# Nanobody swaps at an archease interface

Target, archease from a Chloroflexota bacterium: MNDTLAGFEELSHTADLEIKVWGDDLASLFLAAADGLFHLSGIEDYEEGFSAVKETISLDAMDYEGLLILFLEELLYRLTEDYMLFSIEKLSISTAFSLKAKLRGTQIKSYQRDIKAVTYHRLNIRETDHGYEVNIVFDI

Starting binder, a 113-residue nanobody (VHH): DVQLQASGGGSVQAGGSLRLSCVASQNISIFRTVGWYRQVPGSQRERVALIYGTSAGYAGSVEGRFTISRDNAKNSIYLQMNNLKPEDSAVYYCRAIRGRPYWGQGTQVTVSS

Structure prediction before any mutation:
């Protein structure tokens, strides 16, 4: 690893994919994780406009790592099962490990990469001087 | 696998109405996402209307004129098309999604001025 240059490194080529995610608070961390998931999926979208559909989700977990998994899995399920790409209009996260999100989305044309699961493998949300960060391993 | 059969197309004068039907071979209630698409020769298939759960969405060109609905008891998806315009002429396809997309065969809609 070259510490003197900005960059990234893929840690696995075969079955799994790992990303590093950061945000200045927990909500922005979760939003960045969602963006990472969609980027890795390789979304192909329609060019013409279409009215969005809206949905609200509420999630509860035992800790923030579990909450992140549940959140990403709700988005992944809608993407792969329903071909729905949901962006987040509003997101709130409580100290009781609860999440409420207002989702806005449309149906996509296709996705390139079949992400099968979001894993707990080495999942650890850590506080930094500038907020939070986490490494997320996806099963592909 | 689910099979979808679209019907109800035809020829109509501008300002007229048509109702398209799409019958599924399996229980349609297992699909959170159902919709209608259309295609004119030489163009990409474009979205017309969709239902996701209890929400419906529309292309701007049809909003206020077209209504998508579903009847789970009849395993059917419908498109009510009112105030039809010549630019609505196309082959219309129904689509249901669960894990992957399932397409119906097209039904031709022709709107004459």
């Amino acid at each position: 690893m070259n510490d003197t240059l900005a960059g990234f490194e893929e840690l696995s080529h075969t079955a799994d994919l790992e990303i590093k995610v950061w945000g200045d608070d927990l909500a922005s961390l979760f939003l960045a994780a969602a963006d990472g998931l969609f980027h890795l999926s390789g979304i192909e979208d329609y060019e013409e406009g279409f009215s969005a559909v809206k949905e609200t989700i509420s999630l509860d977990a035992m800790d923030y790592e579990g909450l992140l998994i549940l959140f990403l899995e709700e988005l992944l399920y809608r993407l792969t099962e329903d071909y729905m790409l949901f962006s987040i209009e509003k997101l709130s996260i409580s100290t009781a490990f609860s999440l409420k999100a207002k989702l806005r989305g449309t149906q996509i044309k296709s996705y390139q990469r079949d992400i099968k699961a979001v894993t707990y493998h080495r999942l650890n949300i850590r506080e930094t001087d500038h907020g939070y960060e986490v490494n997320i391993v996806f099963d592909i | 696998d689910v099979q979808l059969q679209a019907s109800g197309g035809g020829s109509v004068q501008a300002g007229g109405s048509l109702r398209l039907s799409c019958v599924a071979s399996q229980n349609i209630s297992i699909f959170r996402t159902v919709g209608w698409y259309r295609q004119v020769p030489g163009s990409q298939r474009e979205r017309v209307a969709l239902i996701y759960g209890t929400s419906a969405g529309y292309a701007g060109s049809v909003e206020g004129r077209f209504t998508i609905s579903r009847d789970n008891a009849k395993n059917s998806i419908y498109l009510q098309m009112n105030n039809l315009k010549p630019e609505d002429s196309a082959v219309y396809y129904c689509r249901a999604i669960r894990g992957r997309p399932y397409w119906g065969q097209g039904t031709q809609v022709t709107v004459s001025s």

The site on the target comprised a loop and strand from Asp45 to Glu55, a helix and the segment after it from Tyr77 to Phe86, and Thr106, Gln107 and Lys109. It mixed acidic side chains with aromatic and other nonpolar ones, and the nanobody met it with all three CDRs and part of its framework. All structures and outcomes here were computed, and none was checked by experiment.

Numbering runs sequentially along each chain, not by an antibody scheme, and residues are the binder's unless marked as the target's. Each mutant was made from, and compared with, the parent sequence, meaning the best design up to that point.

1. Tyr52→Phe left the nanobody about as likely to bind, by the model. The CDR2 ring still lay against target Val53, Asp82, Met84 and Phe86, but without its hydroxyl it gave up hydrogen bonds to target Glu55 and Arg78. Arg32 also lost its salt bridge to target Glu55. The ring contacts seemed sufficient in this background, and the parent sequence stayed as it was.

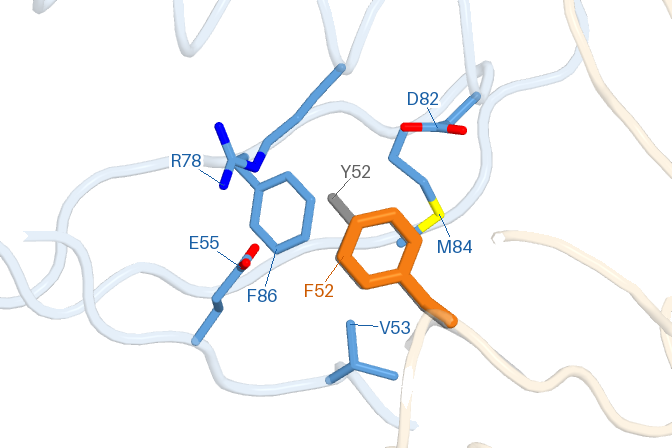
Tyr52→Phe, with the old side chain in gray, the new one in orange, and target Val53, Glu55, Arg78, Asp82, Met84 and Phe86 in blue. Each close-up shows one of several predicted models, with close polar atoms joined by dashes; only those that persist from model to model count as bonds in the text.

2. Thr33→Val made binding more likely, by the model, and was carried forward. In CDR1, threonine had hydrogen-bonded to the backbone of target Asp82, whereas the similarly sized valine rested against that residue. Arg32 gained contact with target Tyr77 and Tyr37 a hydrogen bond to target Tyr46, although Tyr52 lost its bond to target Glu55. A compact nonpolar fit may have been worth more here than threonine's hydrogen bond.

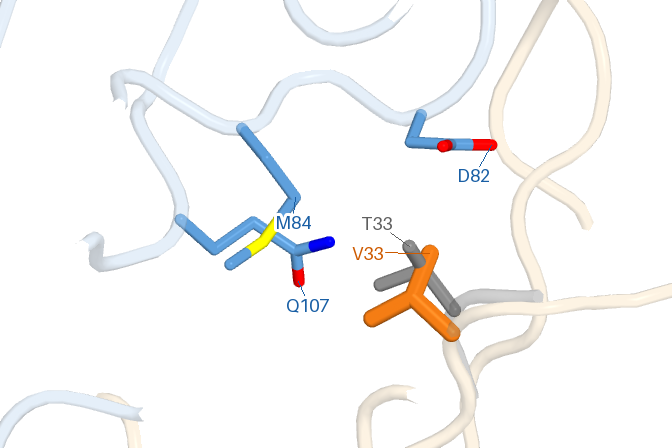
Thr33→Val beside target Asp82, Met84 and Gln107.

3. Ala59→Gln + Arg95→His gave a mutant that the model found more likely to bind, and both swaps joined the parent sequence. The longer Gln59 in CDR2 kept alanine's contact with target Phe50 and also reached target Glu48. In CDR3, His95 hydrogen-bonded to target Gln107, which arginine had simply lain against. Framework Arg47 gained a salt bridge to target Asp45, and Glu46 met target Glu48. Neither swap could be credited alone.

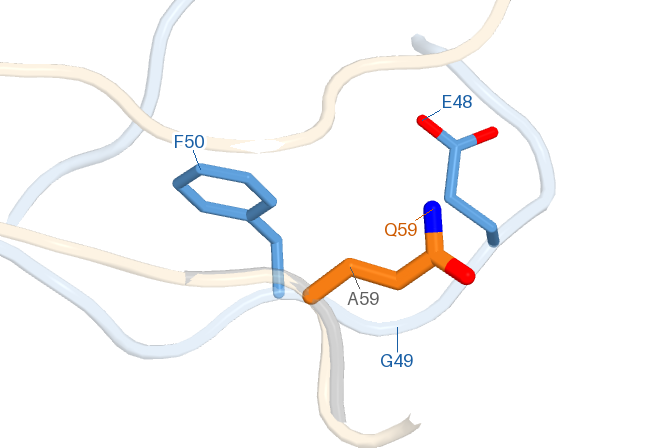
Ala59→Gln with target Glu48, Gly49 and Phe50.

4. With Ser55→Asn + Ile97→Leu, predicted binding became far less likely, and the pair was dropped. Asn55 in CDR2 preserved serine's contacts with target Val53 and the backbone of target Lys54. Leu97 in CDR3 stayed against target Asp82 and Tyr83 but lost target Gln107, while framework contacts with target Asp45, Tyr46 and Glu48 thinned. This suggested a wider shift in the interface, which either swap might have caused.

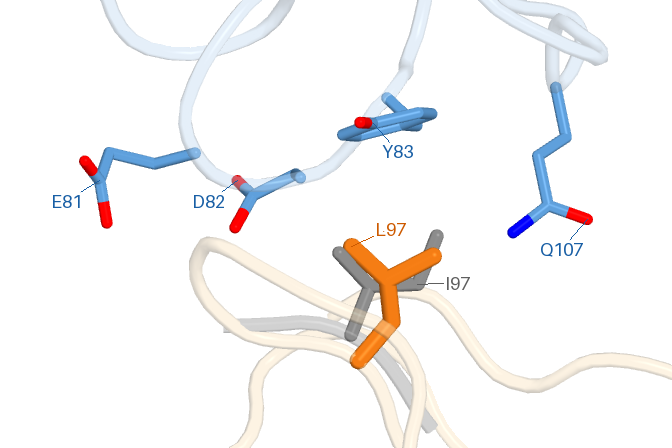
Ile97→Leu among target Glu81, Asp82, Tyr83 and Gln107.

5. Ser55→Tyr + Gln59→Thr was less likely to bind, by the model, and was not kept. Tyr55 still touched target Val53 but lacked serine's hydrogen bond to the backbone of target Lys54. The shorter Thr59 retained target Phe50 and no longer reached target Glu48. Gln44 also lost its bond to target Lys109. Since each swap removed a contact, both may have contributed.

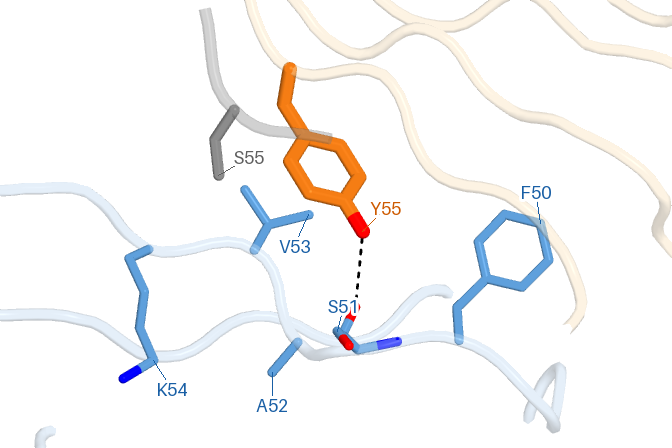
Ser55→Tyr alongside the target stretch from Phe50 to Lys54.

6. Tyr52→Lys + Gly57→Pro made binding far less likely in the model, so the parent sequence stood. Tyr52 had bridged the target's strand and helix, while Gly57, also in CDR2, had only grazed target Phe50, Ser51 and Val53. The mutant could not be placed reliably, leaving its contacts unknown. Loss of the aromatic ring and proline's restriction of the backbone were both plausible causes.

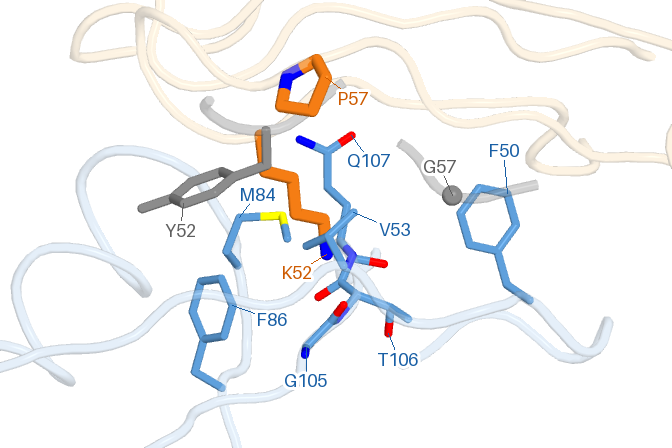
Tyr52→Lys + Gly57→Pro laid onto the parent's pose, near target Phe50, Val53, Met84, Phe86 and Gln107.

7. After Leu50→Gln, the nanobody was less likely to bind, by the model, and leucine was retained. This CDR2 leucine had sat against target Phe50. Glutamine touched both target Phe50 and Gln107, but the framework lost its hydrogen bond to target Lys109 and its salt bridge to target Asp45. A polar amide probably suited the aromatic neighbour less well than a hydrocarbon side chain did.

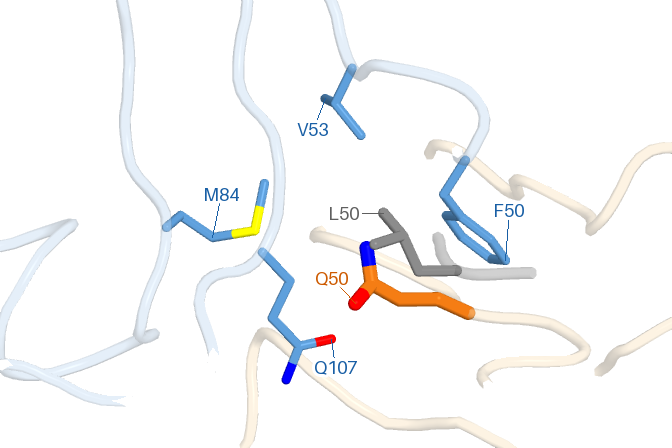
Leu50→Gln with target Phe50, Val53, Met84 and Gln107.

8. Val33→Leu lowered the modelled likelihood of binding and was set aside. Leucine contacted target Met84 and Gln107 in place of target Asp82, and neighbouring Arg32 lost both its close fit and its salt bridge with that aspartate. The longer side chain may have eased CDR1 away from it.

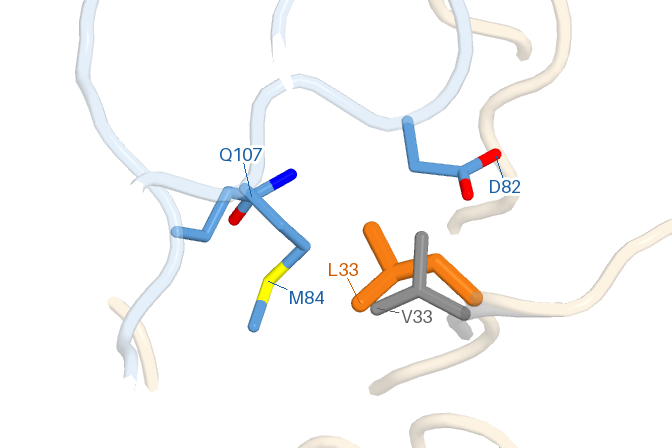
Val33→Leu near target Asp82, Met84 and Gln107.

9. Tyr52→Phe, repeated on the updated parent sequence, was less likely to bind, by the model, and tyrosine stayed. The ring kept its neighbours, but hydrogen bonds to target Glu55, Arg78 and Asp82 disappeared. Further off, Arg47 lost its salt bridge to target Asp45, and Glu46 and Gln59 their close contact with target Glu48. The same swap had been neutral in mutant 1, so the hydroxyl's value apparently depended on the surrounding interface.

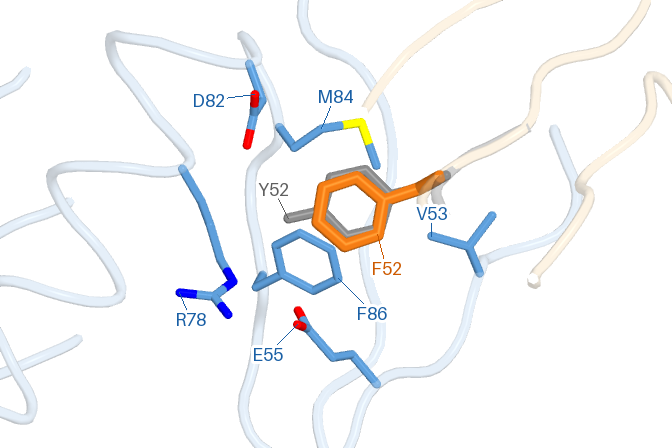
Tyr52→Phe among target Val53, Glu55, Arg78, Asp82, Met84 and Phe86.

10. For Ser55→Arg + Gly57→Asp, the model put binding as far less likely, and neither swap was kept. Serine had bonded to the backbone of target Lys54, and glycine had lain lightly beside target Phe50, Ser51 and Val53. No dependable arrangement emerged for the mutant. Larger, charged side chains may have been hard to accommodate so near the target strand.

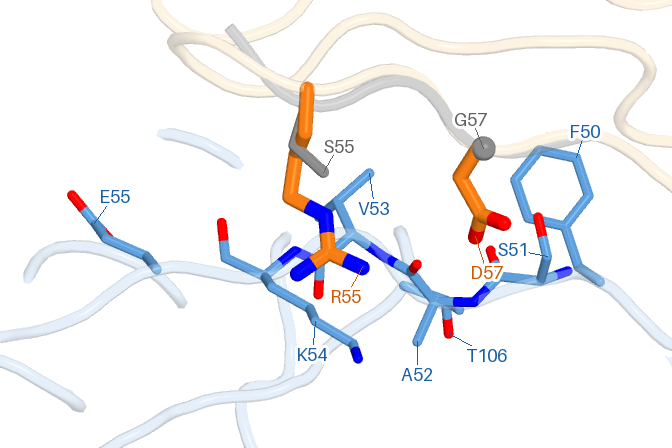
Ser55→Arg + Gly57→Asp laid onto the parent's pose, beside target Phe50 through Glu55 and Thr106.

11. Ile97→Thr was more likely to bind, by the model, and became the parent sequence. Threonine kept isoleucine's contacts with target Asp82 and Tyr83 and turned a simple contact with target Gln107 into a hydrogen bond. Both side chains branch at the beta carbon, so threonine probably preserved the fit while offering the target's amide a polar partner.

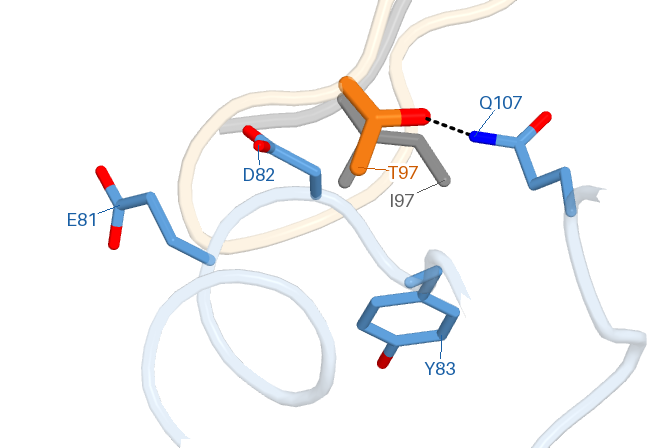
Ile97→Thr with target Glu81, Asp82, Tyr83 and Gln107.

12. Tyr58→Trp left the mutant far less likely to bind, by the model, and was discarded. Tyr58 in CDR2 had used its backbone to hydrogen-bond with target Ser51, and the mutant complex was too uncertain to interpret. Those backbone contacts did not explain the result, although the bulkier indole might have disturbed the pairing.

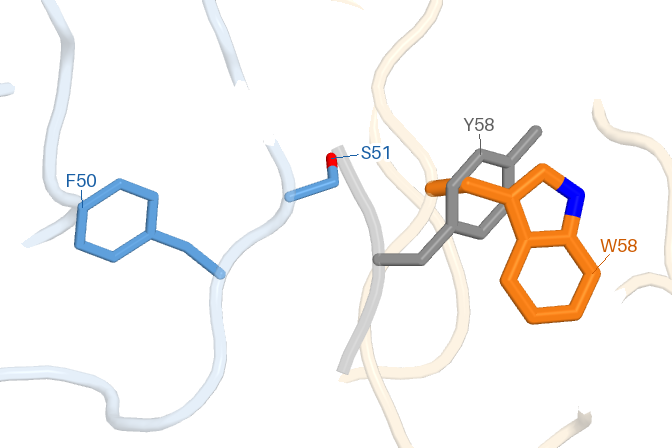
Tyr58→Trp next to target Phe50 and Ser51.

13. With Val33→Phe, binding was far less likely according to the model, and valine remained. Like leucine, phenylalanine exchanged target Asp82 for target Met84 and Gln107. Arg32 no longer nestled against target Asp82, Tyr37 lost its close contact with target Tyr46, and Arg47 lost its salt bridge to target Asp45. New contacts from Tyr52 and Gly99 did not compensate, strengthening the inference that position 33 had little spare room.

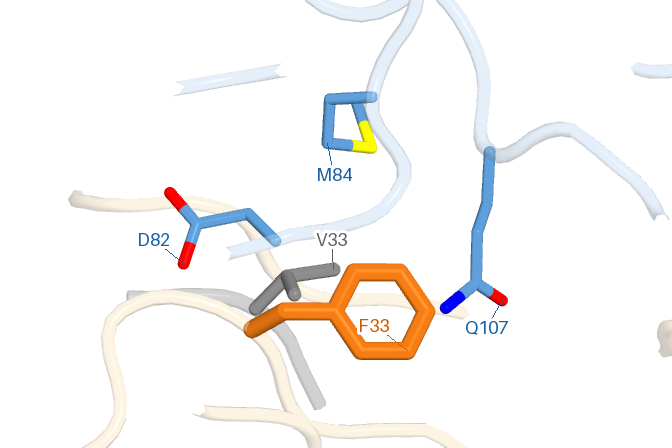
Val33→Phe beside target Asp82, Met84 and Gln107.

14. His95→Thr left the predicted likelihood of binding essentially unchanged, and the parent sequence kept histidine. Threonine only brushed target Gln107, to which histidine had hydrogen-bonded. That bond therefore seemed dispensable, perhaps because Tyr37 and Thr97 also engaged the same glutamine.

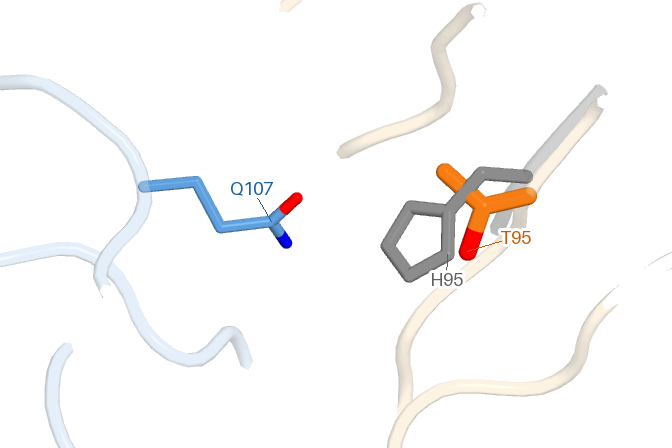
His95→Thr with target Gln107.

15. Tyr58→Phe was about as likely to bind as the parent sequence, by the model, and was not adopted. The backbone hydrogen bonds to target Ser51 survived. Taken with the tryptophan mutant, this suggested that ring size mattered more here than the hydroxyl.

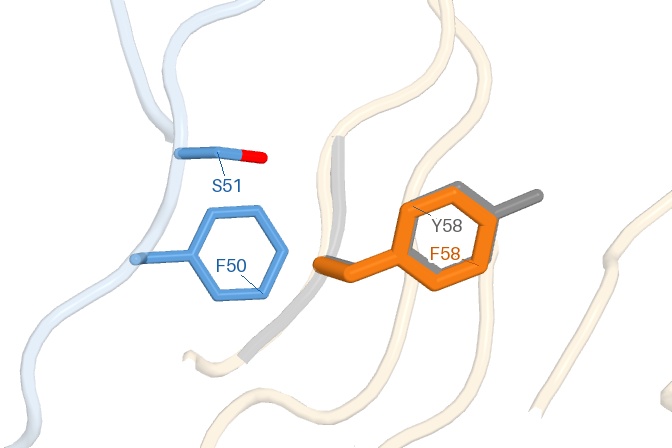
Tyr58→Phe next to target Phe50 and Ser51.

16. Val33→Ile + Gln59→Ala made binding less likely in the model, and the parent sequence held. Isoleucine kept target Asp82 and added target Met84, while Arg32 gained a salt bridge to target Glu55 but left target Tyr77. Ala59 retained target Phe50 and lost target Glu48, with which Glu46 and Arg47 also lost contacts. Extra bulk at 33, shorter reach at 59, or both could have been responsible.

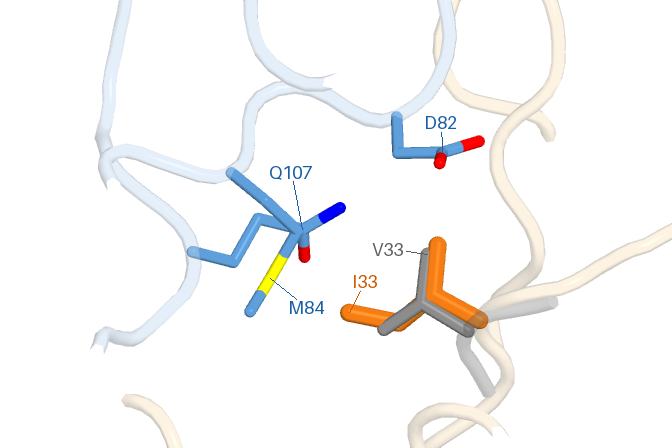
Val33→Ile near target Asp82, Met84 and Gln107.

17. Val33→His + Gly57→Leu was far less likely to bind, by the model, and was not carried forward. Valine had fitted against target Asp82, and glycine had skimmed target Phe50, Ser51 and Val53. The prediction did not settle on a trustworthy position for the mutant. Both swaps enlarged small residues, so crowding was plausible at either place.

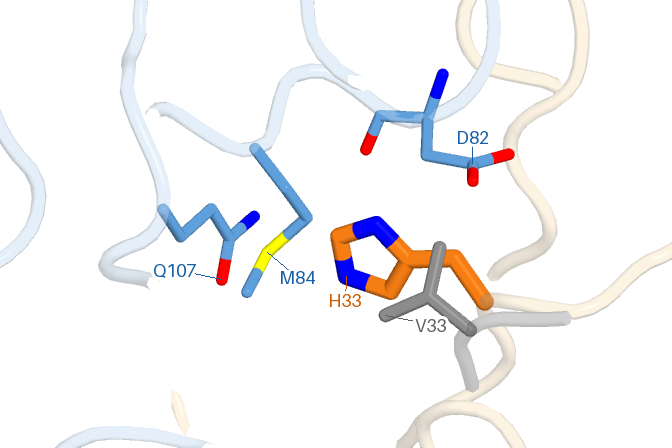
Val33→His with target Asp82, Met84 and Gln107.

The best design overall was mutant 11, which carried Thr33→Val + Ala59→Gln + Arg95→His + Ile97→Thr. By the model, it was far more likely to bind than the starting nanobody, and its interface was predicted with confidence.

Final sequence: DVQLQASGGGSVQAGGSLRLSCVASQNISIFRVVGWYRQVPGSQRERVALIYGTSAGYQGSVEGRFTISRDNAKNSIYLQMNNLKPEDSAVYYCHATRGRPYWGQGTQVTVSS

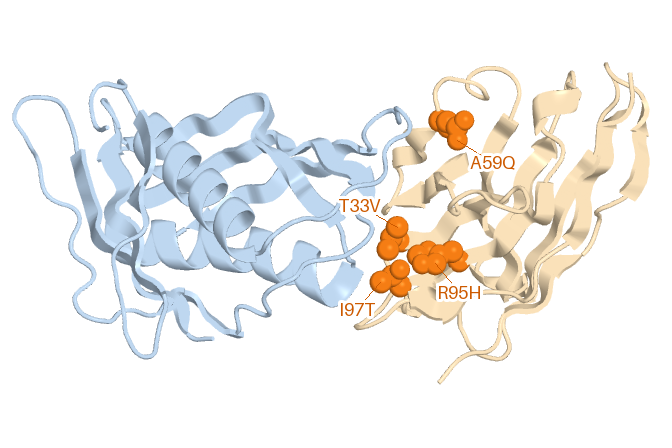
The whole final complex, with the target in pale blue, the binder in pale orange, and side chains that differ from the start as orange spheres.

Against this target, the predictions favored compact, beta-branched side chains around target Asp82: nonpolar valine at 33, next to the Arg32 salt bridge, and threonine at 97, able to hydrogen-bond with target Gln107. In CDR2 they favored hydrophobic Leu50 against target Phe50, and Tyr52, whose ring covered target Val53, Met84 and Phe86 while its hydroxyl reached nearby charged residues. Position 58, paired through its backbone with target Ser51, accepted tyrosine or phenylalanine, and position 95 accepted histidine or threonine.

Small Ser55 and Gly57 along the target strand, and a Gln59 long enough to reach target Glu48, also appeared preferable, though these positions were changed only in paired swaps. Framework Tyr37, Gln44 and Arg47 were never varied, but their contacts often fell away in mutants predicted to be less likely to bind. The predictions argued against leucine or phenylalanine at 33, glutamine at 50, tryptophan at 58 and, in the improved background, removing the hydroxyl at 52.